# Mutations in a 64-residue minibinder against a thermonuclease family protein

The target is a thermonuclease family protein from a Solirubrobacterales bacterium.

Target sequence: MLRLAGAILASVVAAAPGCSTPERESGGARERAARVARVADGDTVVVSVGGSQRTVRLIGVDSPESVRPGTPVECGAPRASESLEGLLREGTRLRLVADPSQDRLDRYGRLLRYVELERSGTDVGAVQVRRGWADVYVYGPSGAARRTDAYERARERAEARGAGVFGACDGDFHSAR

Starting binder sequence: DPRAEIEKDFRIFAEDNEIDADSPRGKELFRELLDLLKANGKPAYGNDRIVAAAFASLRELIQQ

Folding the sequences together gives this model.
């Protein structure tokens, strides 16, 4: 695992000749192509990138939990997962966008990325917030992400419309059924 | 059907930008998208680079 993880990073990122990043730099963010393998829950997706599967945790959002052992399924969790599945069907082409203000990996080894639909540029995390299936989340040690302000505006509108968890769960993204 | 796939992508894009795809503005934006998807006077719905560039242009237009 250690050598494989290092070799994967080196072969996937470092194997790109002379430039391991897409030429489409915007705001210093590094973009990487991937394909959906499967959705794990409303804020987590498994992707195929460089011939390897990686788990991506969406930056700046937090959906109700459904897969945690020993914990009841939270209100809205199945719908949050279904919403993301509708956006991220298996094989869908994605762009993974790093945020320099955030860690590249979390403590579980998941990639911390924004996820965009390759064809439209749509940020699926933003859509989850707009639908009310994810709350805005700020990881304390790193502070607000670059897209957090836009996500907060989307959250305010979702709350005003009673969308998703705001209507179905009284705005509590972590309520036990 | 490549055009139907473009419309599906557009409807999600519109939702993300708080535009009703079936409103007069939404229909106008979809027509603009289809115009941007022409290469040499012919539809390029299957060309992912042209599609991505067209959506990027549409996003810039919306945010003006």

Both the structures and the changes in binding described here are computed by a structure prediction model, which scores the interface of each variant; nothing has been measured.

1. The first mutant carries one mutation in the starting design, D16Y, in the binder's helix 1. It ranks better, a plain predicted gain, and becomes the best design so far. D16 forms a salt bridge with the target's R130, makes a backbone hydrogen bond to the same residue, and lies against T122 and V127. Y16 gives up both links to R130 but covers A126 as well as T122 and V127. A likely reason is that a large aromatic side chain suits the nonpolar A126 and V127 better than a small charged one does.

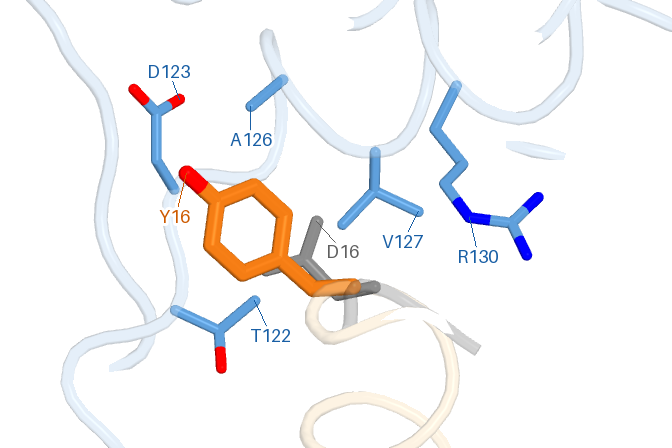
Close-up of D16Y, with the old side chain in gray, the new one in orange and the target's T122, A126, V127 and R130 in blue. Only one of the repeated predictions is pictured each time, with dashes for its possible hydrogen bonds; the text counts only contacts that most of the models share.

2. The next mutant combines F13R and E18I, at and just after helix 1, with V51K and F55M in helix 3. Together they are expected to hurt binding badly, so none is kept. In the best design so far, F13 lightly touches the target's S120 and T122, E18 forms a salt bridge with R157 and also contacts R130, V51 lies against R119, and F55 covers S120. The model cannot place the mutant reliably, so its new contacts can't be read. Two added positive charges and one lost negative charge probably sit poorly beside so many target arginines, but the four mutations are not separated.

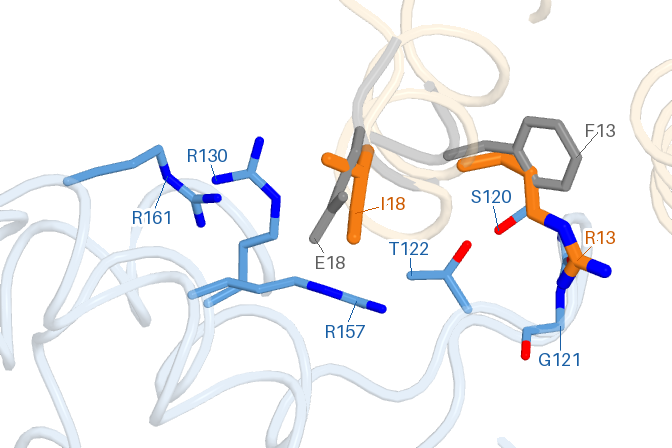
Close-up of F13R and E18I, with the mutant laid onto the earlier design's pose, near the target's S120, T122, R130 and R157.

3. This mutant joins K8E and E15G in helix 1 with R59Y in helix 3. It ranks far worse, and the best design so far stands. Before the change, K8 hydrogen-bonds to the backbone of the target's G86 and rests on R89 despite their like charges. E15 pairs with R131 in a salt bridge and makes a backbone hydrogen bond to R130, while R59 hydrogen-bonds to the backbone of S120. No dependable pose replaces these contacts. K8E puts a negative charge near R89, which looks favorable on charge alone; the loss of E15's side chain may outweigh it, though this mutant can't show that.

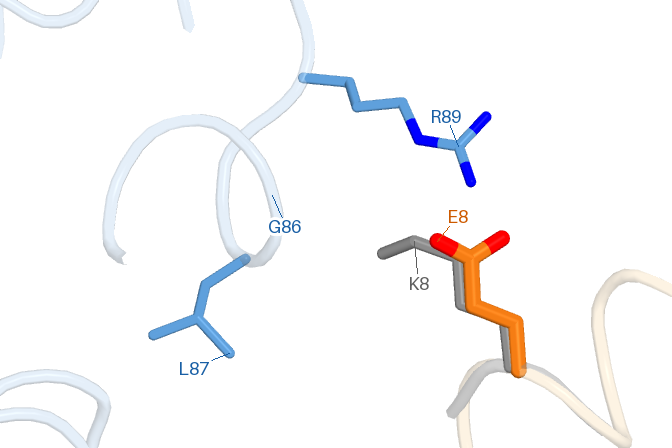
Close-up of K8E, with the mutant laid onto the earlier design's pose, near the target's G86, L87 and R89.

4. Four mutations come together here: E15M, Y16V, E18V and D48E. A large predicted loss follows, and all four are dropped. E15 and E18 hold salt bridges with the target's R131 and R157, Y16 covers T122, A126 and V127, and D48, in helix 3, pairs with R93 and R119 while sitting near the like-charged E118. The mutant's own contacts are too uncertain to describe. Since D48E keeps its negative charge, the more likely trouble is the loss of two acids facing arginines, perhaps with the smaller side chain at position 16 adding to it.

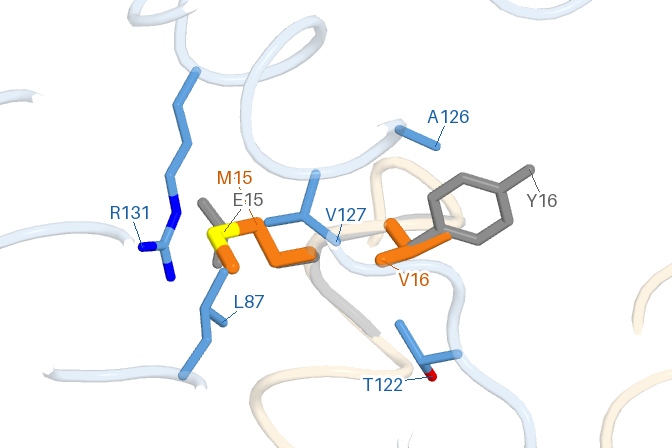
Close-up of E15M and Y16V, with the mutant laid onto the earlier design's pose, near the target's T122, A126, V127 and R131.

5. E5D and D9Q, both in helix 1, are tried with Y45W in a loop. The mutant ranks far worse and is set aside. D9 forms a salt bridge with the target's R119, E5 only grazes that residue, and Y45 reaches it through a backbone hydrogen bond, so all three mutations bear on one arginine. How the mutant sits there is not predicted with confidence. Glutamine is polar but uncharged and cannot keep D9's salt bridge, which may account for part of the loss; the shares of E5D and Y45W stay unknown.

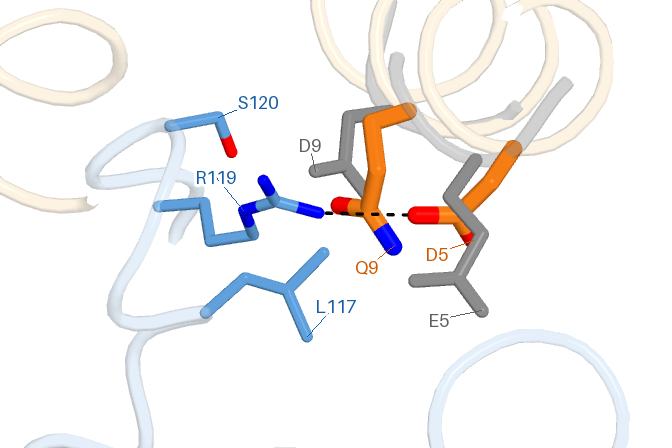
Close-up of E5D and D9Q near the target's L117, R119 and S120.

6. Now E15R is tested alone, in the middle of helix 1. It is expected to hurt binding severely, and E15 stays. In the best design so far, E15 lies against the target's R131 and forms a salt bridge with it, and its backbone hydrogen-bonds to R130. The mutant has no trustworthy pose to compare. With only one mutation, the loss belongs to this position: the side chain's charge is reversed, so arginine now faces arginine, and repulsion is the plain inference.

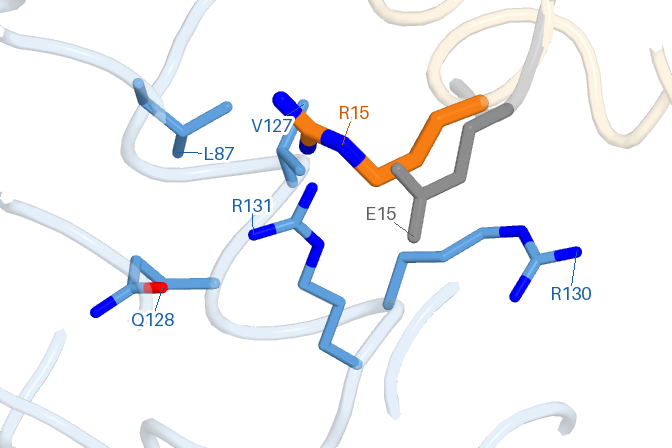
Close-up of E15R, with the mutant laid onto the earlier design's pose, near the target's V127, R130 and R131.

7. The same position is changed again, this time by E15Q. This mutant too ranks far worse, and the glutamate remains. The contacts at stake are the same: the salt bridge and packing with the target's R131, and the backbone hydrogen bond to R130. Again the model settles on no clear arrangement. Glutamine is nearly the size of glutamate and still polar, so the missing negative charge is the likeliest cause. Repulsion is therefore not needed for a large predicted loss here; neutrality is enough.

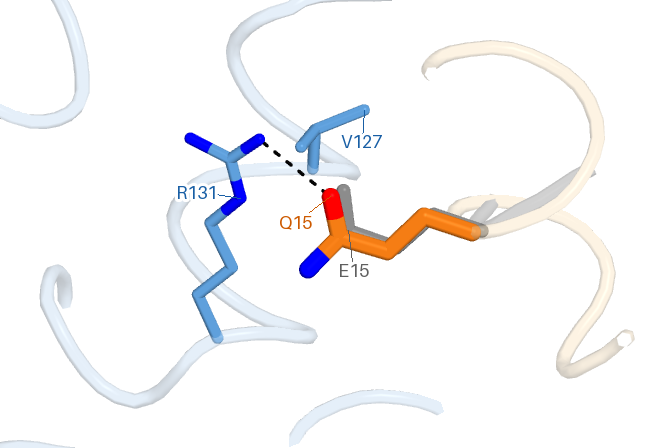
Close-up of E15Q near the target's V127 and R131.

8. K8H, F13M and Y16A, all in helix 1, make up this mutant. Its predicted binding is about the same, so the best design so far is unchanged. H8 makes only slight contact with the target's G86 and R89, and M13 touches S120 and T122 as lightly as F13 does. A16 merely brushes T122, V127 and R130, where Y16 has broad contact. Elsewhere, F55 gains packing on R119 and Y45 loses its backbone hydrogen bond there. The contacts don't explain why so much lost surface costs so little, and the result warns against treating Y16 as indispensable.

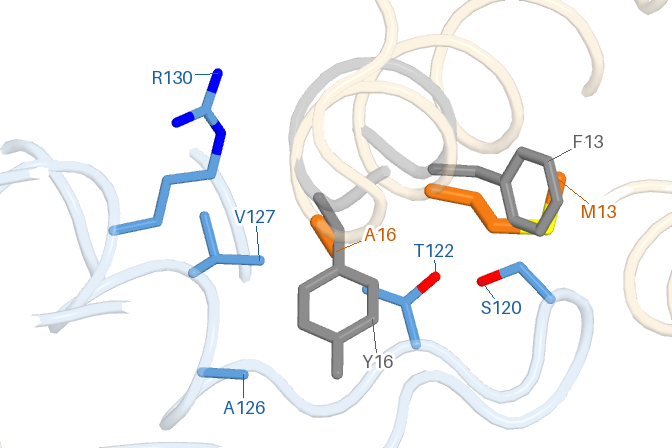
Close-up of F13M and Y16A near the target's S120, T122, A126 and V127.

9. A single mutation, K8R, swaps one positive side chain for another near the start of helix 1. It ranks better and is carried forward in the new best design so far. R8 keeps every contact listed for K8: the hydrogen bond to the backbone of the target's G86, the packing on R89, and the like charge close by. The contacts therefore don't explain the gain. Arginine's larger, flatter charged group may simply fit this spot better.

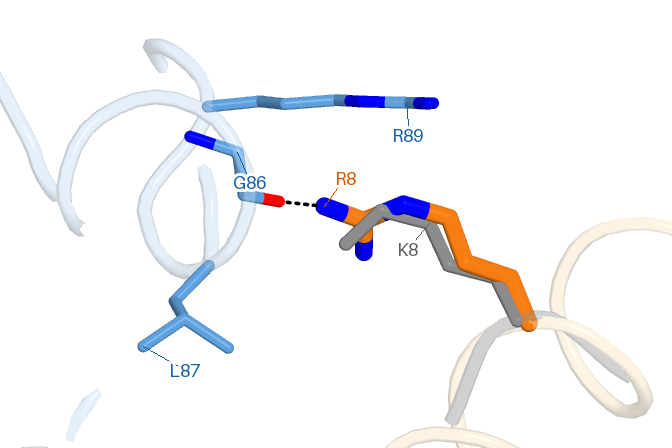
Close-up of K8R near the target's G86, L87 and R89.

10. E32R reverses a charge in the binder's helix 2. No real change is predicted, and the mutation is not kept. Neither E32 nor R32 has a steady contact with the target, which fits the flat result.

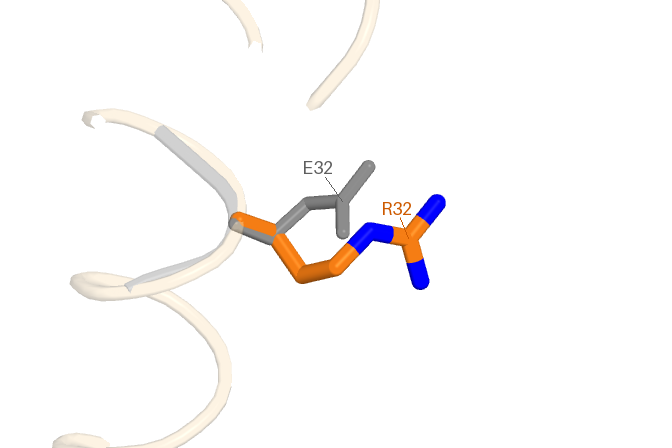
Close-up of E32R, with the old binder laid onto the new pose and no target residue close enough to be drawn.

11. In helix 3, R59Q leaves the ranking about the same, and R59 stays. R59 hydrogen-bonds to the backbone of the target's S120, whereas Q59 has no steady contact with the target. That single hydrogen bond thus seems to add little to the predicted binding.

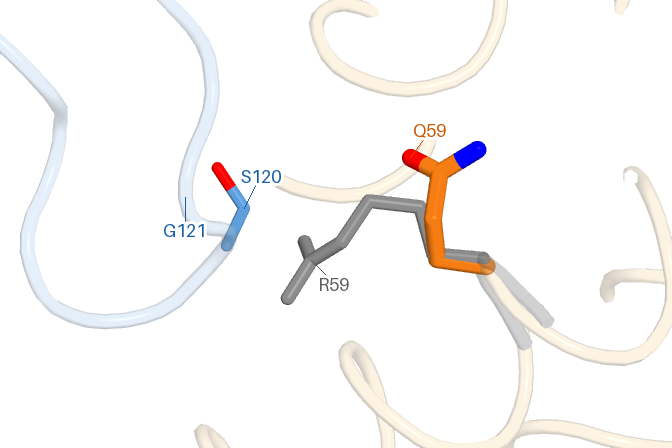
Close-up of R59Q near the target's S120 and G121.

12. This mutant combines I6V and I12F in helix 1 with Q63N in helix 3. A plain gain is predicted, and all three mutations enter the best design so far. F12 covers the target's L87 and L117, as I12 does, V6 still just touches R119, and position 63 has no steady contact before or after. A52 newly packs on R119. The larger aromatic side chain between two leucines is a reasonable source of the gain, but no mutant tests I12F alone.

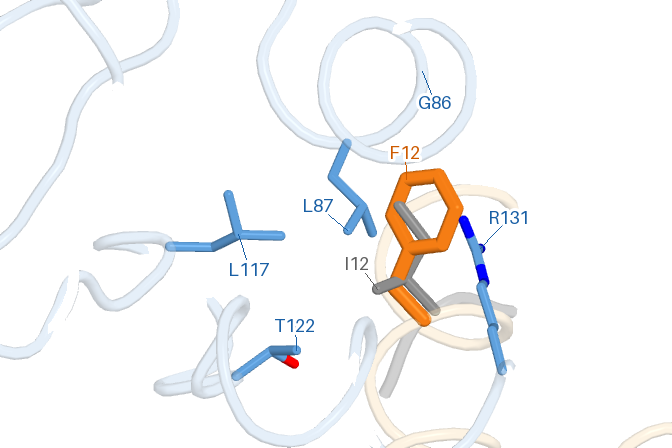
Close-up of I12F near the target's L87 and L117.

13. N40Q lengthens a polar side chain in helix 2. The mutant ranks level with the best design so far and is not adopted. Neither version has a steady contact with the target, so little effect is unsurprising.

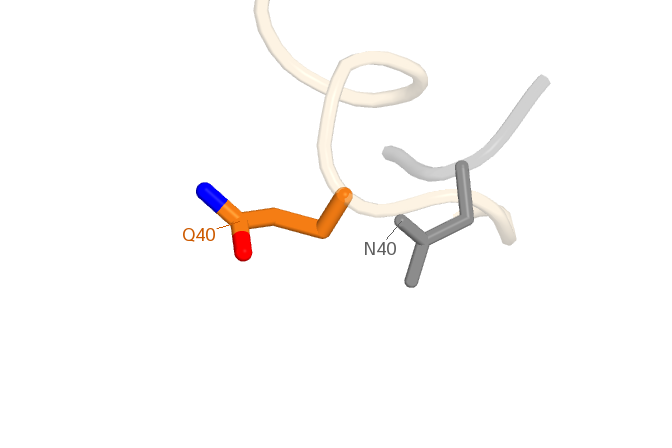
Close-up of N40Q, with no target residue close enough to be drawn.

14. F30Y and E32R in helix 2 are joined by P43D and Y45P in a loop. The mutant ranks better, and all four mutations are carried forward. Positions 30, 32 and 43 make no steady contact with the target, and P45 only skims R119, as Y45 does. The contacts don't explain this gain. E32R had no clear effect alone in an earlier background, so the benefit may lie in the other mutations or in the combination.

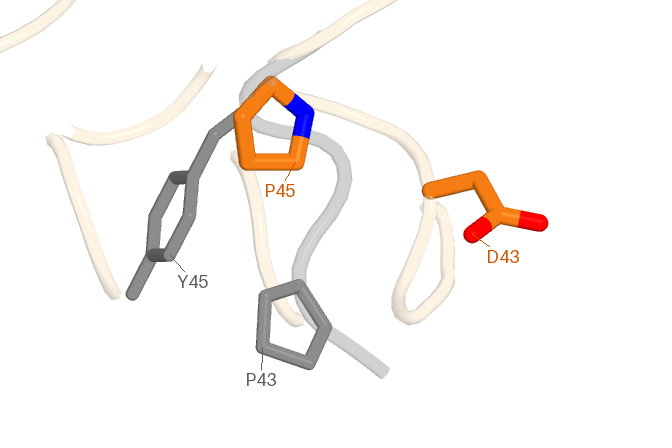
Close-up of P43D and Y45P, with no target residue close enough to be drawn.

15. The mutant here carries R8K in helix 1 with A52Q and R59T in helix 3. It is expected to hurt binding, a plain loss, so the best design so far keeps its residues. K8 stays near the target's R89 but loses both its packing there and the hydrogen bond to G86's backbone, and E5 loses a salt bridge with R89. Q52 still packs on R119, while T59 drops the hydrogen bond to S120's backbone. Y16 packing on V127 and a backbone hydrogen bond from P45 to R119 are gained, evidently without making up the difference. R8K is a fair suspect, given the gain from K8R alone, but the three mutations are not separated.

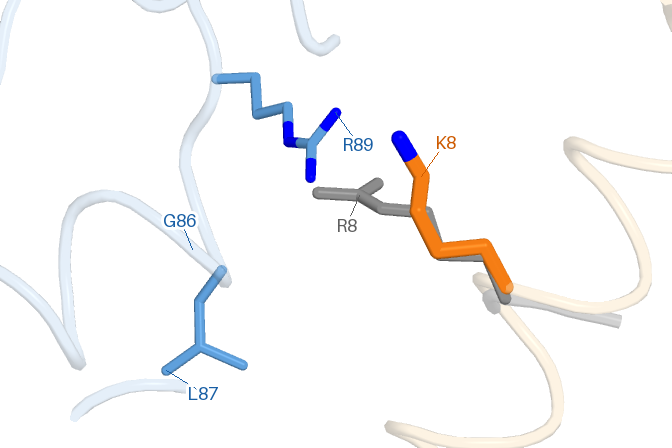
Close-up of R8K near the target's G86, L87 and R89.

The overall best is the mutant from paragraph 14, predicted to bind far better than the starting design.

Final binder sequence: DPRAEVERDFRFFAEYNEIDADSPRGKELYRRLLDLLKANGKDAPGNDRIVAAAFASLRELINQ

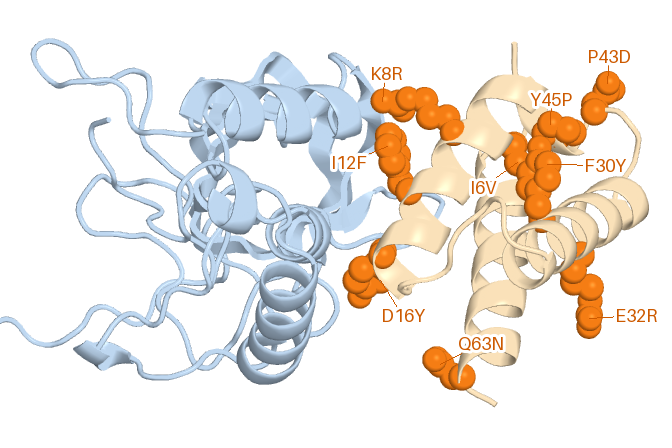
The whole final complex, with the target in pale blue, the binder in pale orange, and the side chains that differ from the start as orange spheres.

What the predictions favor is a binder whose helix 1 sets negative charges against the target's arginines and nonpolar side chains between them. The firmest lesson is position 15: it needs glutamate facing R131, since both neutral glutamine and positive arginine cost a great deal on their own. D9 facing R119, E18 facing R130 and R157, and D48 facing R93 and R119 follow the same logic, but they were changed only in groups, so their separate worth is less certain.

Position 12 appears to want a large nonpolar side chain over L87 and L117. Tyrosine at 16 improves on aspartate, yet alanine there, in a group, cost little. Position 8 favors arginine over lysine, even beside R89. On helix 3, V51, A52 and F55 pack around R119 and S120, and nonpolar side chains are a sensible default there. Position 59 tolerates glutamine, and 32 and 40 look free to vary.

The main thing to avoid is neutralizing or reversing the acid at 15. It is also prudent not to remove several acids at once, or to add positive charge at 13 or 51 near R119, though that last warning rests on a single combined mutant.